The target is the ribosomal silencing factor RsfS: MRDLAVAALEDAKGQDIQVIDLADRSSFADYMIIVSGTSTRQVKAMSDRLIDNVRAHGIRPLGVEGAREAEWILVDLADVVVHLMLPQTRAFYNLEKLWAAPPASRSLRA

The starting binder is a nanobody: QVQLVESGGGLVQVGGSLRLSCVVSGSISSNAIYGWYRQAPGKRREMVADILPQGFTFYAGSVKGRFTISRDNAKKTSYLQMNNVKPEDTGVYYCRLWDGGDYWGQGTQVTVSS

Predicted structure:
């Protein structure tokens, strides 16, 4: 799934494709992919091409969110979650930092 | 300044339900991400659920299907509905707000008893 999604985004001319391994950081997916598009039109087009490509390989997305505004589209491919964003939206949320840095823990003894 | 206040914690029996609330005071973006995290004694604080501004939700595998995160933007409040609770759900539950800045509440204790 990961390699298929990256290939589709590269073919769609996605910019600054980043793959984040979530195995030790979160349990909601194995990988997060973040990619930039230069306009809401390109973000939407990349999303549509990604969806078409995975469907052609027999895979149905579990969900697609944000397509109407297209500033941040999320495509849920189960083991992989793809974030398609305008550059300024991507910089504002800094999702790599949100989910890459686990919160502080406290060790307690019974 | 921005403050997060959790409420709704307490004692709950195995298989029971509990609803946590997090009220945010101060100026925040309507595009913020709300989250719930928990910490059991001797363990790291772990993600429980996140809800994105467009409404998409993420859950830890251990709570998926049992817990539901929601948000009310008008009240600047997030909720965690905890159903079918298990002993391993015991811990301090923290709400989190992410809007480019990282904000945490003080925590509310949830104790699941047999």
């Amino acid at each position: 799934m990961r390699d298929l999604a990256v290939a589709a985004l590269e073919d769609a001319k996605g910019q600054d494709i980043q793959v984040i391994d979530l195995a030790d950081r979160s349990s909601f997916a194995d990988y997060m992919i973040i990619v930039s598009g230069t306009s809401t039109r390109q973000v939407k087009a990349m999303s549509d091409r990604l969806i078409d490509n995975v469907r052609a390989h027999g895979i149905r997305p579990l969900g697609v969110e944000g397509a109407r505004e297209a500033e941040w589209i999320l495509v849920d491919l189960a083991d992989v979650v793809v974030h398609l964003m305008l550059p300024q939206t991507r910089a504002f949320y800094n999702l790599e930092k949100l989910w890459a840095a686990p919160p502080a823990s406290r060790s307690l003894r019974a | 300044q921005v403050q997060l206040v959790e409420s709704g914690g307490g004692l709950v029996q195995v298989g029971g339900s509990l609803r946590l609330s997090c009220v945010v005071s101060g100026s925040i973006s309507s595009n913020a991400i709300y989250g719930w995290y928990r910490q059991a004694p001797g363990k790291r604080r772990e993600m429980v659920a996140d809800i994105l501004p467009q409404g998409f939700t993420f859950y830890a595998g251990s709570v998926k299907g049992r817990f539901t995160i929601s948000r009310d933007n008008a009240k600047k409040t997030s909720y965690l509905q905890m159903n079918n609770v298990k002993p391993e759900d015991t811990g301090v539950y923290y709400c989190r707000l992410w809007d480019g800045g990282d904000y945490w509440g003080q925590g509310t204790q949830v104790t699941v008893s047999s």

We number both chains sequentially, without an antibody numbering scheme. The site on RsfS spans a group of strands, carrying Glu65, Trp72, Leu74 and Asp76, and a helical stretch carrying Tyr93, Leu98 and Trp99, with Phe28 on a nearby loop. The nanobody's CDR2 lies across the strands, while CDR1 and CDR3 meet the helical stretch. Every structure and binding outcome here comes from a model, and none has been measured. Each variant is built on the best design so far, the incumbent, and compared with it.

We begin in CDR2 with p.Asp50Asn, p.Pro53Ser, p.Gln54His and p.Tyr59Val, and the binder is now predicted to bind less readily. In the starting design, Asp50 hydrogen-bonds to the target's Trp99, Pro53 rests against its Trp72 and Tyr93, Gln54 also touches Trp72, and Tyr59 is peripheral. The variant has no reliable placement. Losing the charged acceptor or the rigid proline could matter, but we cannot separate the effects. The starting design stays.

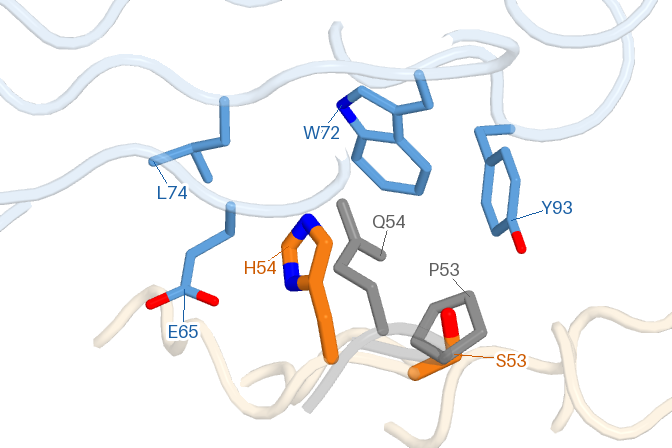
Here p.Gln54His and p.Pro53Ser appear with the target's Glu65, Trp72, Leu74 and Tyr93, with old side chains gray, new ones orange and target residues blue. Here and below, any dashes link polar atoms that lie close in one sampled model; a bond that most other predictions lack is treated as absent in the text.

Now consider p.Ile33Asn in CDR1, with p.Leu52Asn, p.Phe58Lys and p.Tyr59Phe in CDR2. The predicted call is sharply reduced binding. Ile33 had covered the target's Tyr93, Leu52 its Trp72 and Trp99, and Phe58 a patch of Phe28, Leu74, Val81 and Trp99. The model cannot place this variant with confidence. Polar or charged groups plausibly suit these greasy surfaces poorly, though no substitution is tested alone. We keep none of them.

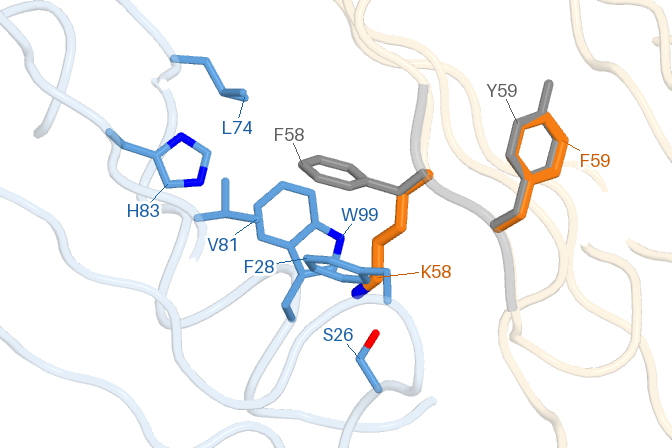
Laid onto the incumbent's pose, p.Phe58Lys and p.Tyr59Phe are shown with the target's Phe28, Leu74, Val81 and Trp99.

Provided p.Phe56Tyr is present in CDR2, the binder's hold on the target is predicted to tighten. Phenylalanine lies against the target's Glu65, Leu74 and Asp76. Tyrosine keeps those contacts, reaches Gly63 and hydrogen-bonds to Asp76. A ring tipped with a hydroxyl seems well matched to a spot where a leucine is flanked by acids. This variant becomes the incumbent.

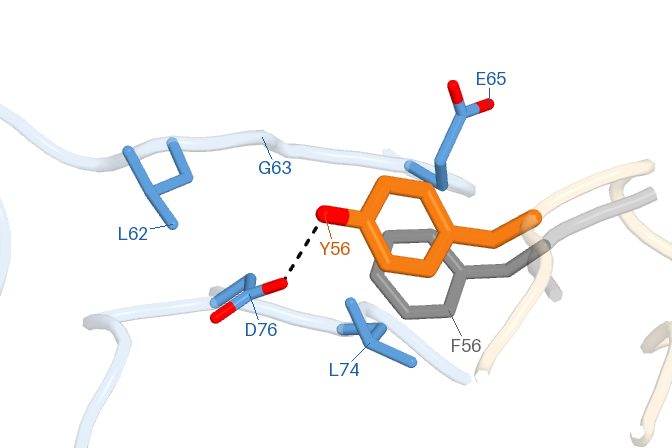
This view shows p.Phe56Tyr with the target's Gly63, Glu65, Leu74 and Asp76.

Together, p.Asn31Ser, p.Gln54Tyr, p.Tyr56Phe and p.Gly100Leu render the binder less potent in prediction, and the pose is different. In CDR1, Ser31 hydrogen-bonds to the target's backbone at Tyr93 and Asn94, and in CDR3, Leu100 reaches its Lys97. But Tyr54, lying against the target's Trp72 and Tyr93, gives up the glutamine's hydrogen bond to the Trp72 backbone, and Phe56 loses the bond to Asp76. That reversal probably contributes, since it undoes the previous gain. The incumbent stands.

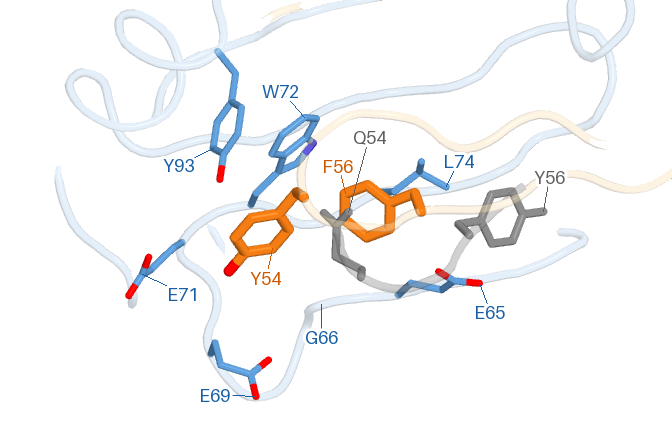
We see p.Tyr56Phe and p.Gln54Tyr with the target's Glu65, Trp72, Leu74 and Tyr93.

Should we make p.Leu52Tyr, p.Gln54Ile, p.Phe58Ile and p.Arg96Trp, predicted recognition of the target improves. Tyr52 keeps the leucine's contact with the target's Trp72, reaches His83 and hydrogen-bonds to Trp99. Ile54 trades the bond to the Trp72 backbone for nonpolar contact with Leu74. The smaller Ile58 retains the target's Phe28 and Trp99, and in CDR3, Trp96 takes over the arginine's contact with Leu98.

The pose also shifts. The binder's framework Tyr37 gains a hydrogen bond to the target's Arg106, while its Arg45 leaves Pro103 and its Asp50 and Tyr56 lose their hydrogen bonds. A better fit to the hydrophobic surface may outweigh those losses, but the credit belongs to the set, and we carry all four substitutions forward.

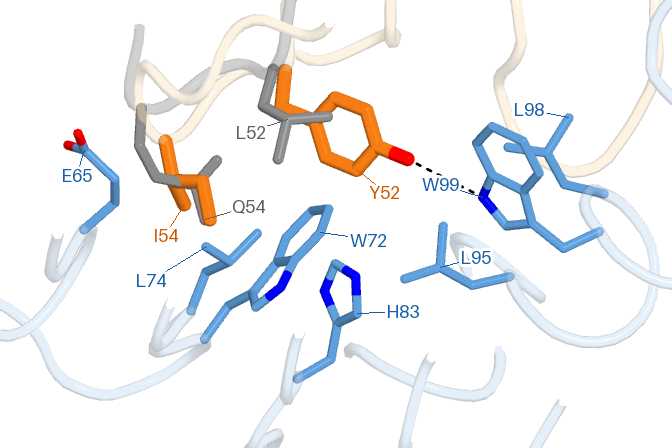
The substitutions p.Leu52Tyr and p.Gln54Ile are drawn with the target's Glu65, Trp72, Leu74, His83 and Trp99.

With p.Tyr56Leu, the binder is predicted to bind far less readily. The incumbent's tyrosine still lies against the target's Glu65, Leu74 and Asp76, whereas the leucine variant finds no dependable pose. Hydrophobicity alone appears insufficient, and the broad, flat ring may be what counts. Tyrosine stays.

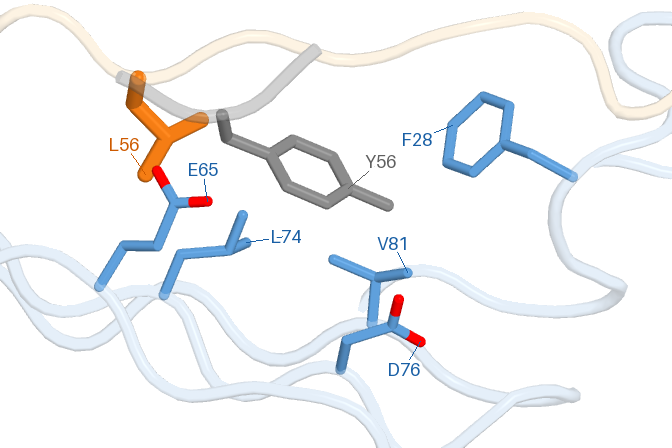
Here is p.Tyr56Leu with the target's Phe28, Glu65, Leu74, Asp76 and Val81.

Turning to p.Ala32Pro in CDR1, the predicted call is enhanced binding. Alanine makes no steady contact, and proline only grazes the target's Tyr93. The neighbors rearrange, however: the binder's Ser29 settles against the target's Phe92, and its Ile33 leaves Tyr93. Proline restricts the backbone, so we might infer that it holds the loop in a useful shape. This is our new incumbent.

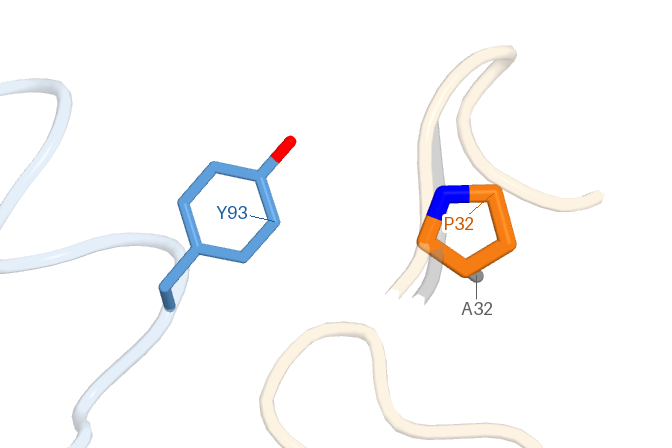
This close-up shows p.Ala32Pro and the target's Tyr93.

With p.Ile54Gln, p.Tyr56Phe, p.Ile58Leu and p.Trp96Arg present, the predicted hold loosens. Gln54 recovers its hydrogen bond to the target's Trp72 backbone. At position 56, where tyrosine now sits against the target's Phe28 and Leu74, phenylalanine meets Glu65, Leu74, Asp76 and Val81. Leu58 loses the target's Trp99, and Arg96 only brushes Leu98. The pose shifts and brings new contacts elsewhere, but these may not make up for the thinner coverage of the helical stretch. We discard the set.

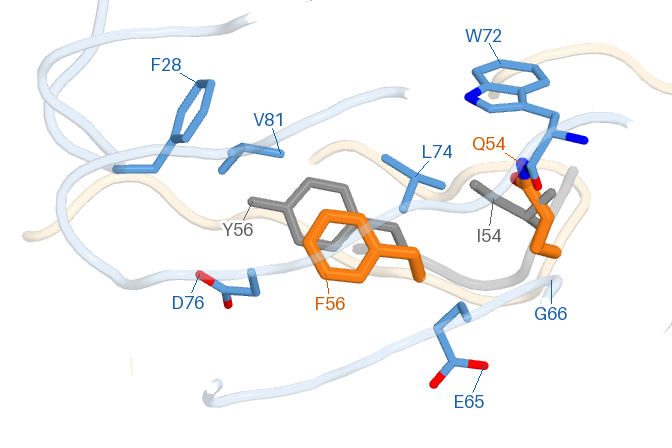
We see p.Ile54Gln and p.Tyr56Phe with the target's Phe28, Glu65, Trp72, Leu74 and Asp76.

In CDR1, p.Asn31Ala is expected to make the binder far less potent than the incumbent. Asn31 hydrogen-bonds to the target's Tyr93 through its own backbone, which alanine could do too, yet the variant has no trustworthy placement. The contacts do not explain this, although the side chain may help support the loop. We keep asparagine.

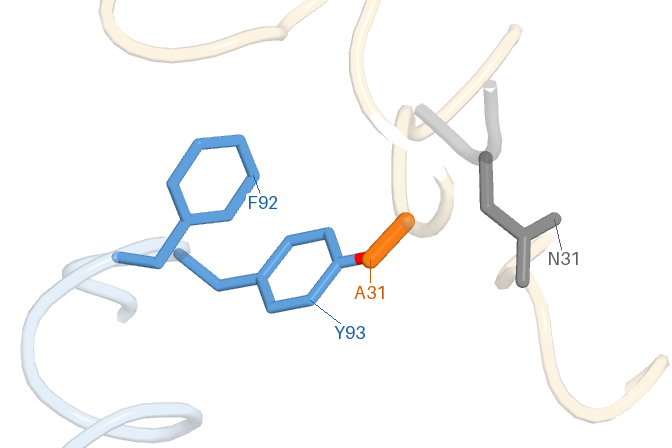
Laid onto the incumbent's pose, p.Asn31Ala appears with the target's Phe92 and Tyr93.

Should p.Tyr56Asp be made, predicted recognition deteriorates severely. The ring against the target's Phe28 and Leu74 is gone, and the model settles on no convincing complex. A short carboxylate covers little hydrophobic surface and may be repelled by the target's nearby Glu65 and Asp76. The incumbent is unchanged.

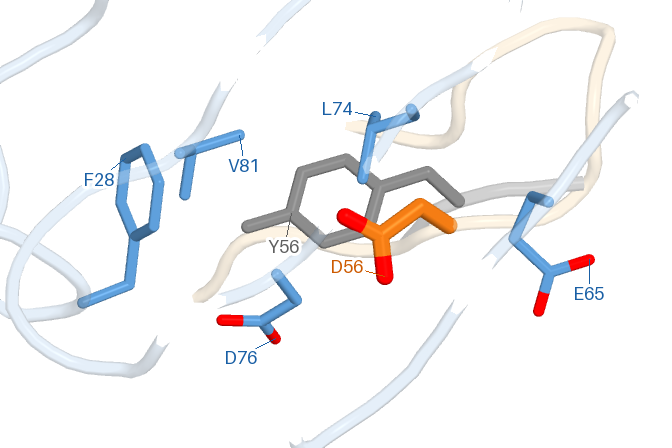
Here p.Tyr56Asp is drawn with the target's Phe28, Glu65, Leu74 and Asp76.

Carrying p.Ser29Ile, p.Pro53Asn, p.Gly55Asp and p.Tyr56His, the binder is predicted to bind much less readily. In the incumbent, Ser29 meets the target's Phe92, Pro53 its Trp72 and Tyr93, and Tyr56 its Phe28 and Leu74, while Gly55 skims Glu65. The variant cannot be placed reliably. It makes CDR2 more polar and could set one acid beside another, but we cannot single out a cause. None of this goes forward.

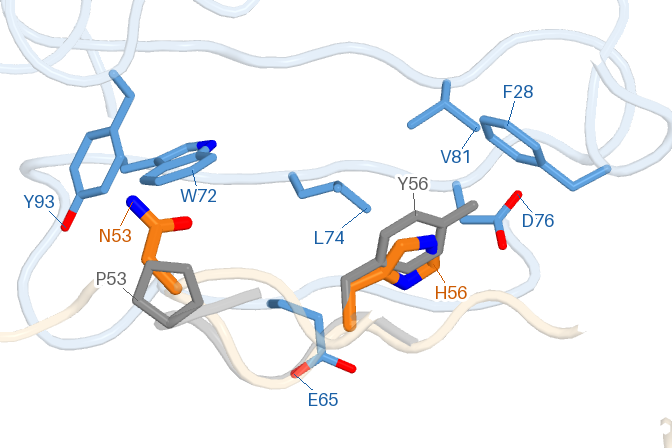
Laid onto the incumbent's pose, p.Tyr56His and p.Pro53Asn are shown with the target's Phe28, Trp72, Leu74 and Tyr93.

For p.Tyr52Ile, the predicted call is greatly reduced binding. Isoleucine still touches the target's Trp72 but loses both His83 and the hydrogen bond to Trp99. The binder's Tyr56 regains its bond to Asp76, without rescuing the design. This isolated change suggests that the reach and hydroxyl of Tyr52 matter, and we retain it.

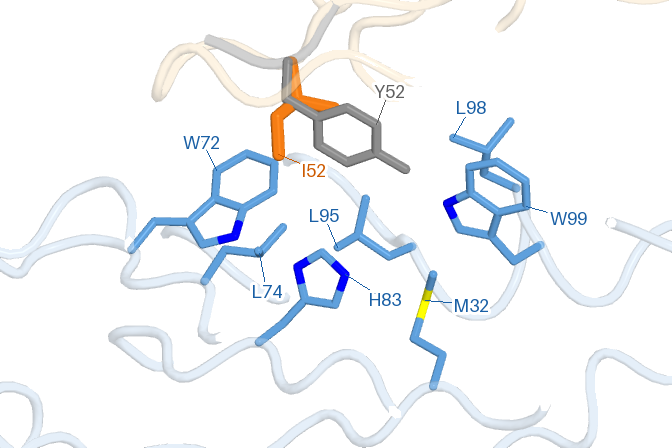
This view shows p.Tyr52Ile with the target's Trp72, His83 and Trp99.

Provided p.Tyr56Arg is present, the hold is expected to loosen greatly. Arginine keeps the target's Leu74, touches Glu65 and forms a salt bridge with Asp76, but it leaves Phe28. Matching the acidic neighbors apparently cannot replace an aromatic ring here, perhaps because an exposed salt bridge competes with water. Tyrosine remains.

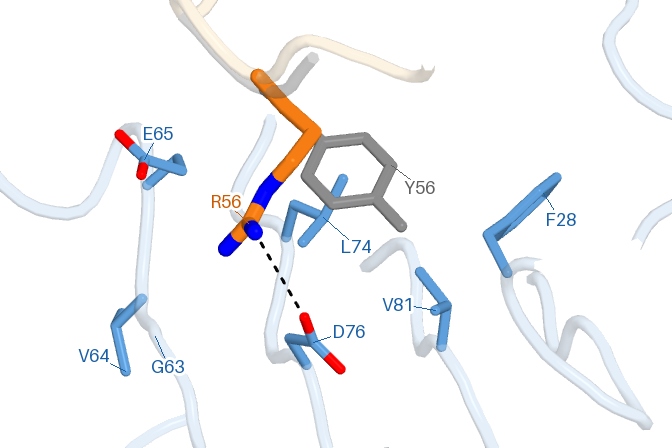
We see p.Tyr56Arg with the target's Phe28, Glu65, Leu74 and Asp76.

In CDR3, p.Asp99Asn leaves the binder about equally potent in prediction. Either side chain rests against the target's Phe92, so that contact seems indifferent to charge. The binder's Asp102 gains a salt bridge to the target's Arg109, with no clear benefit. We stay with the incumbent.

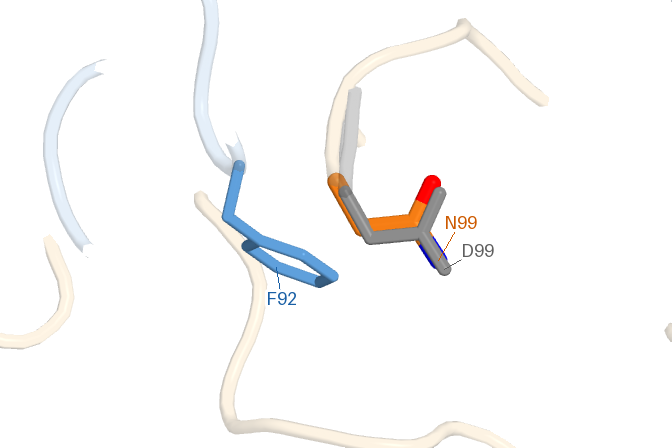
Here is p.Asp99Asn with the target's Phe92.

Should we make p.Asn31Arg, predicted recognition continues essentially unaltered. The backbone hydrogen bond to the target's Tyr93 persists. Since arginine is tolerated and alanine is not, this position may need a polar side chain or simply more bulk than a methyl group. With nothing gained, asparagine stays.

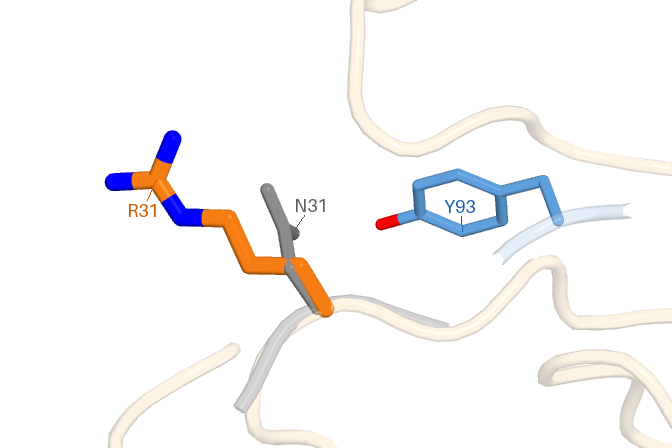
This close-up shows p.Asn31Arg and the target's Tyr93.

With p.Gly100Tyr in CDR3, the binder is predicted to bind less readily. Glycine lies lightly against the target's Phe92, Tyr93 and Lys97. Tyrosine only skims Ala91 and Phe92, and the binder's neighboring Asp99 loses its contact with Phe92. The loop may need glycine's small size or flexibility, so we keep it.

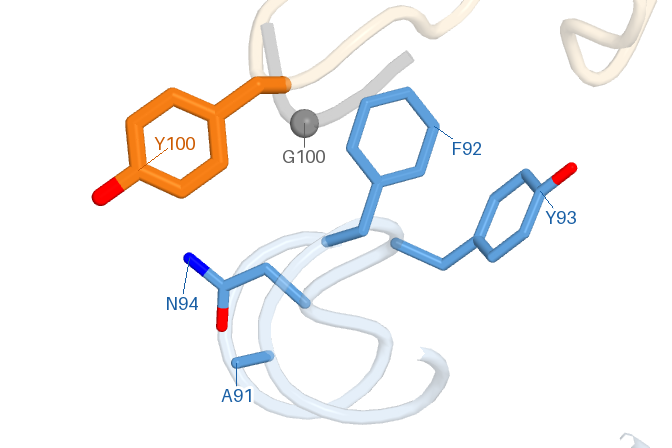
We see p.Gly100Tyr with the target's Ala91, Phe92 and Tyr93.

For p.Tyr56Gln, the predicted call is much weaker binding. Glutamine retains the target's Leu74 but loses Phe28, and the binder's Ile58 slips off the target's Trp99. This suggests that the ring also helps seat the surrounding part of CDR2. The incumbent holds.

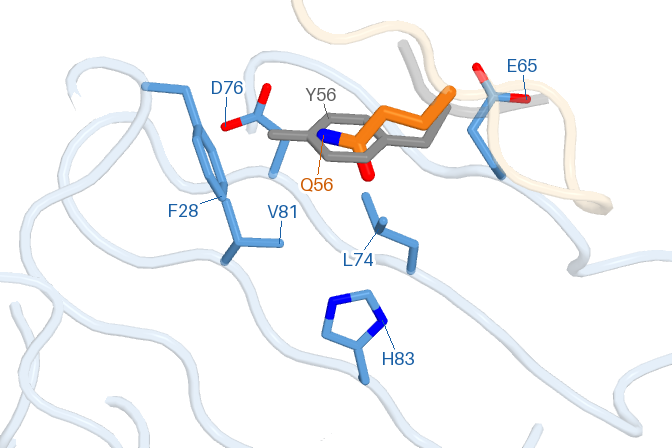
Here p.Tyr56Gln appears with the target's Phe28, Glu65, Leu74 and Asp76.

The best design overall therefore carries p.Ala32Pro, p.Leu52Tyr, p.Gln54Ile, p.Phe56Tyr, p.Phe58Ile and p.Arg96Trp. It is predicted to bind far better than the starting nanobody, with a confidently modelled interface.

Its sequence is: QVQLVESGGGLVQVGGSLRLSCVVSGSISSNPIYGWYRQAPGKRREMVADIYPIGYTIYAGSVKGRFTISRDNAKKTSYLQMNNVKPEDTGVYYCWLWDGGDYWGQGTQVTVSS

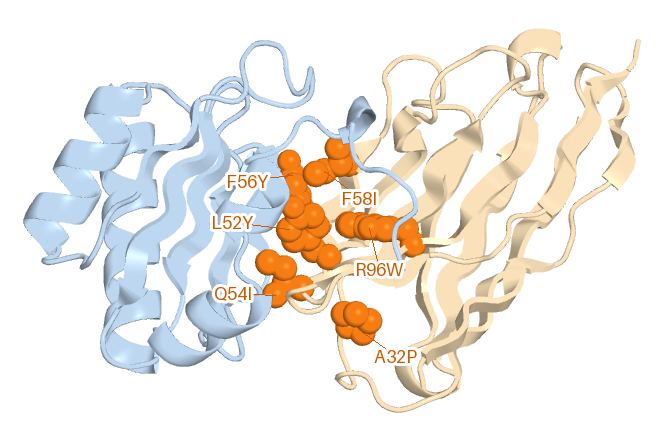
The whole final complex is shown with the target pale blue, the binder pale orange and the side chains that differ from the start as orange spheres.

So what does RsfS want from a binder? The predictions favor an aromatic and hydrophobic CDR2. The clearest cases are tyrosine at 52, which spans the target's Trp72 and His83 and bonds to Trp99, and tyrosine at 56, against its Phe28 and Leu74. Around them, the favored design has Pro53 against the target's Trp72 and Tyr93, Ile54 against Trp72 and Leu74, and Ile58 against Phe28 and Trp99, though none of these is tested alone.

Along the helical stretch, the predictions favor proline at binder position 32, asparagine or arginine at 31 and glycine at 100, while 99 accepts aspartate or asparagine. The binder's Trp96 and unchanged Trp98 cover the target's Leu98, and Trp98 also bonds to the Tyr93 backbone.

The predictions argue against isoleucine at 52, alanine at 31, tyrosine at 100 and any of the nonaromatic residues tried at 56. Above all, they favor keeping the target's hydrophobic surface covered, even when the alternative offers a new hydrogen bond or salt bridge.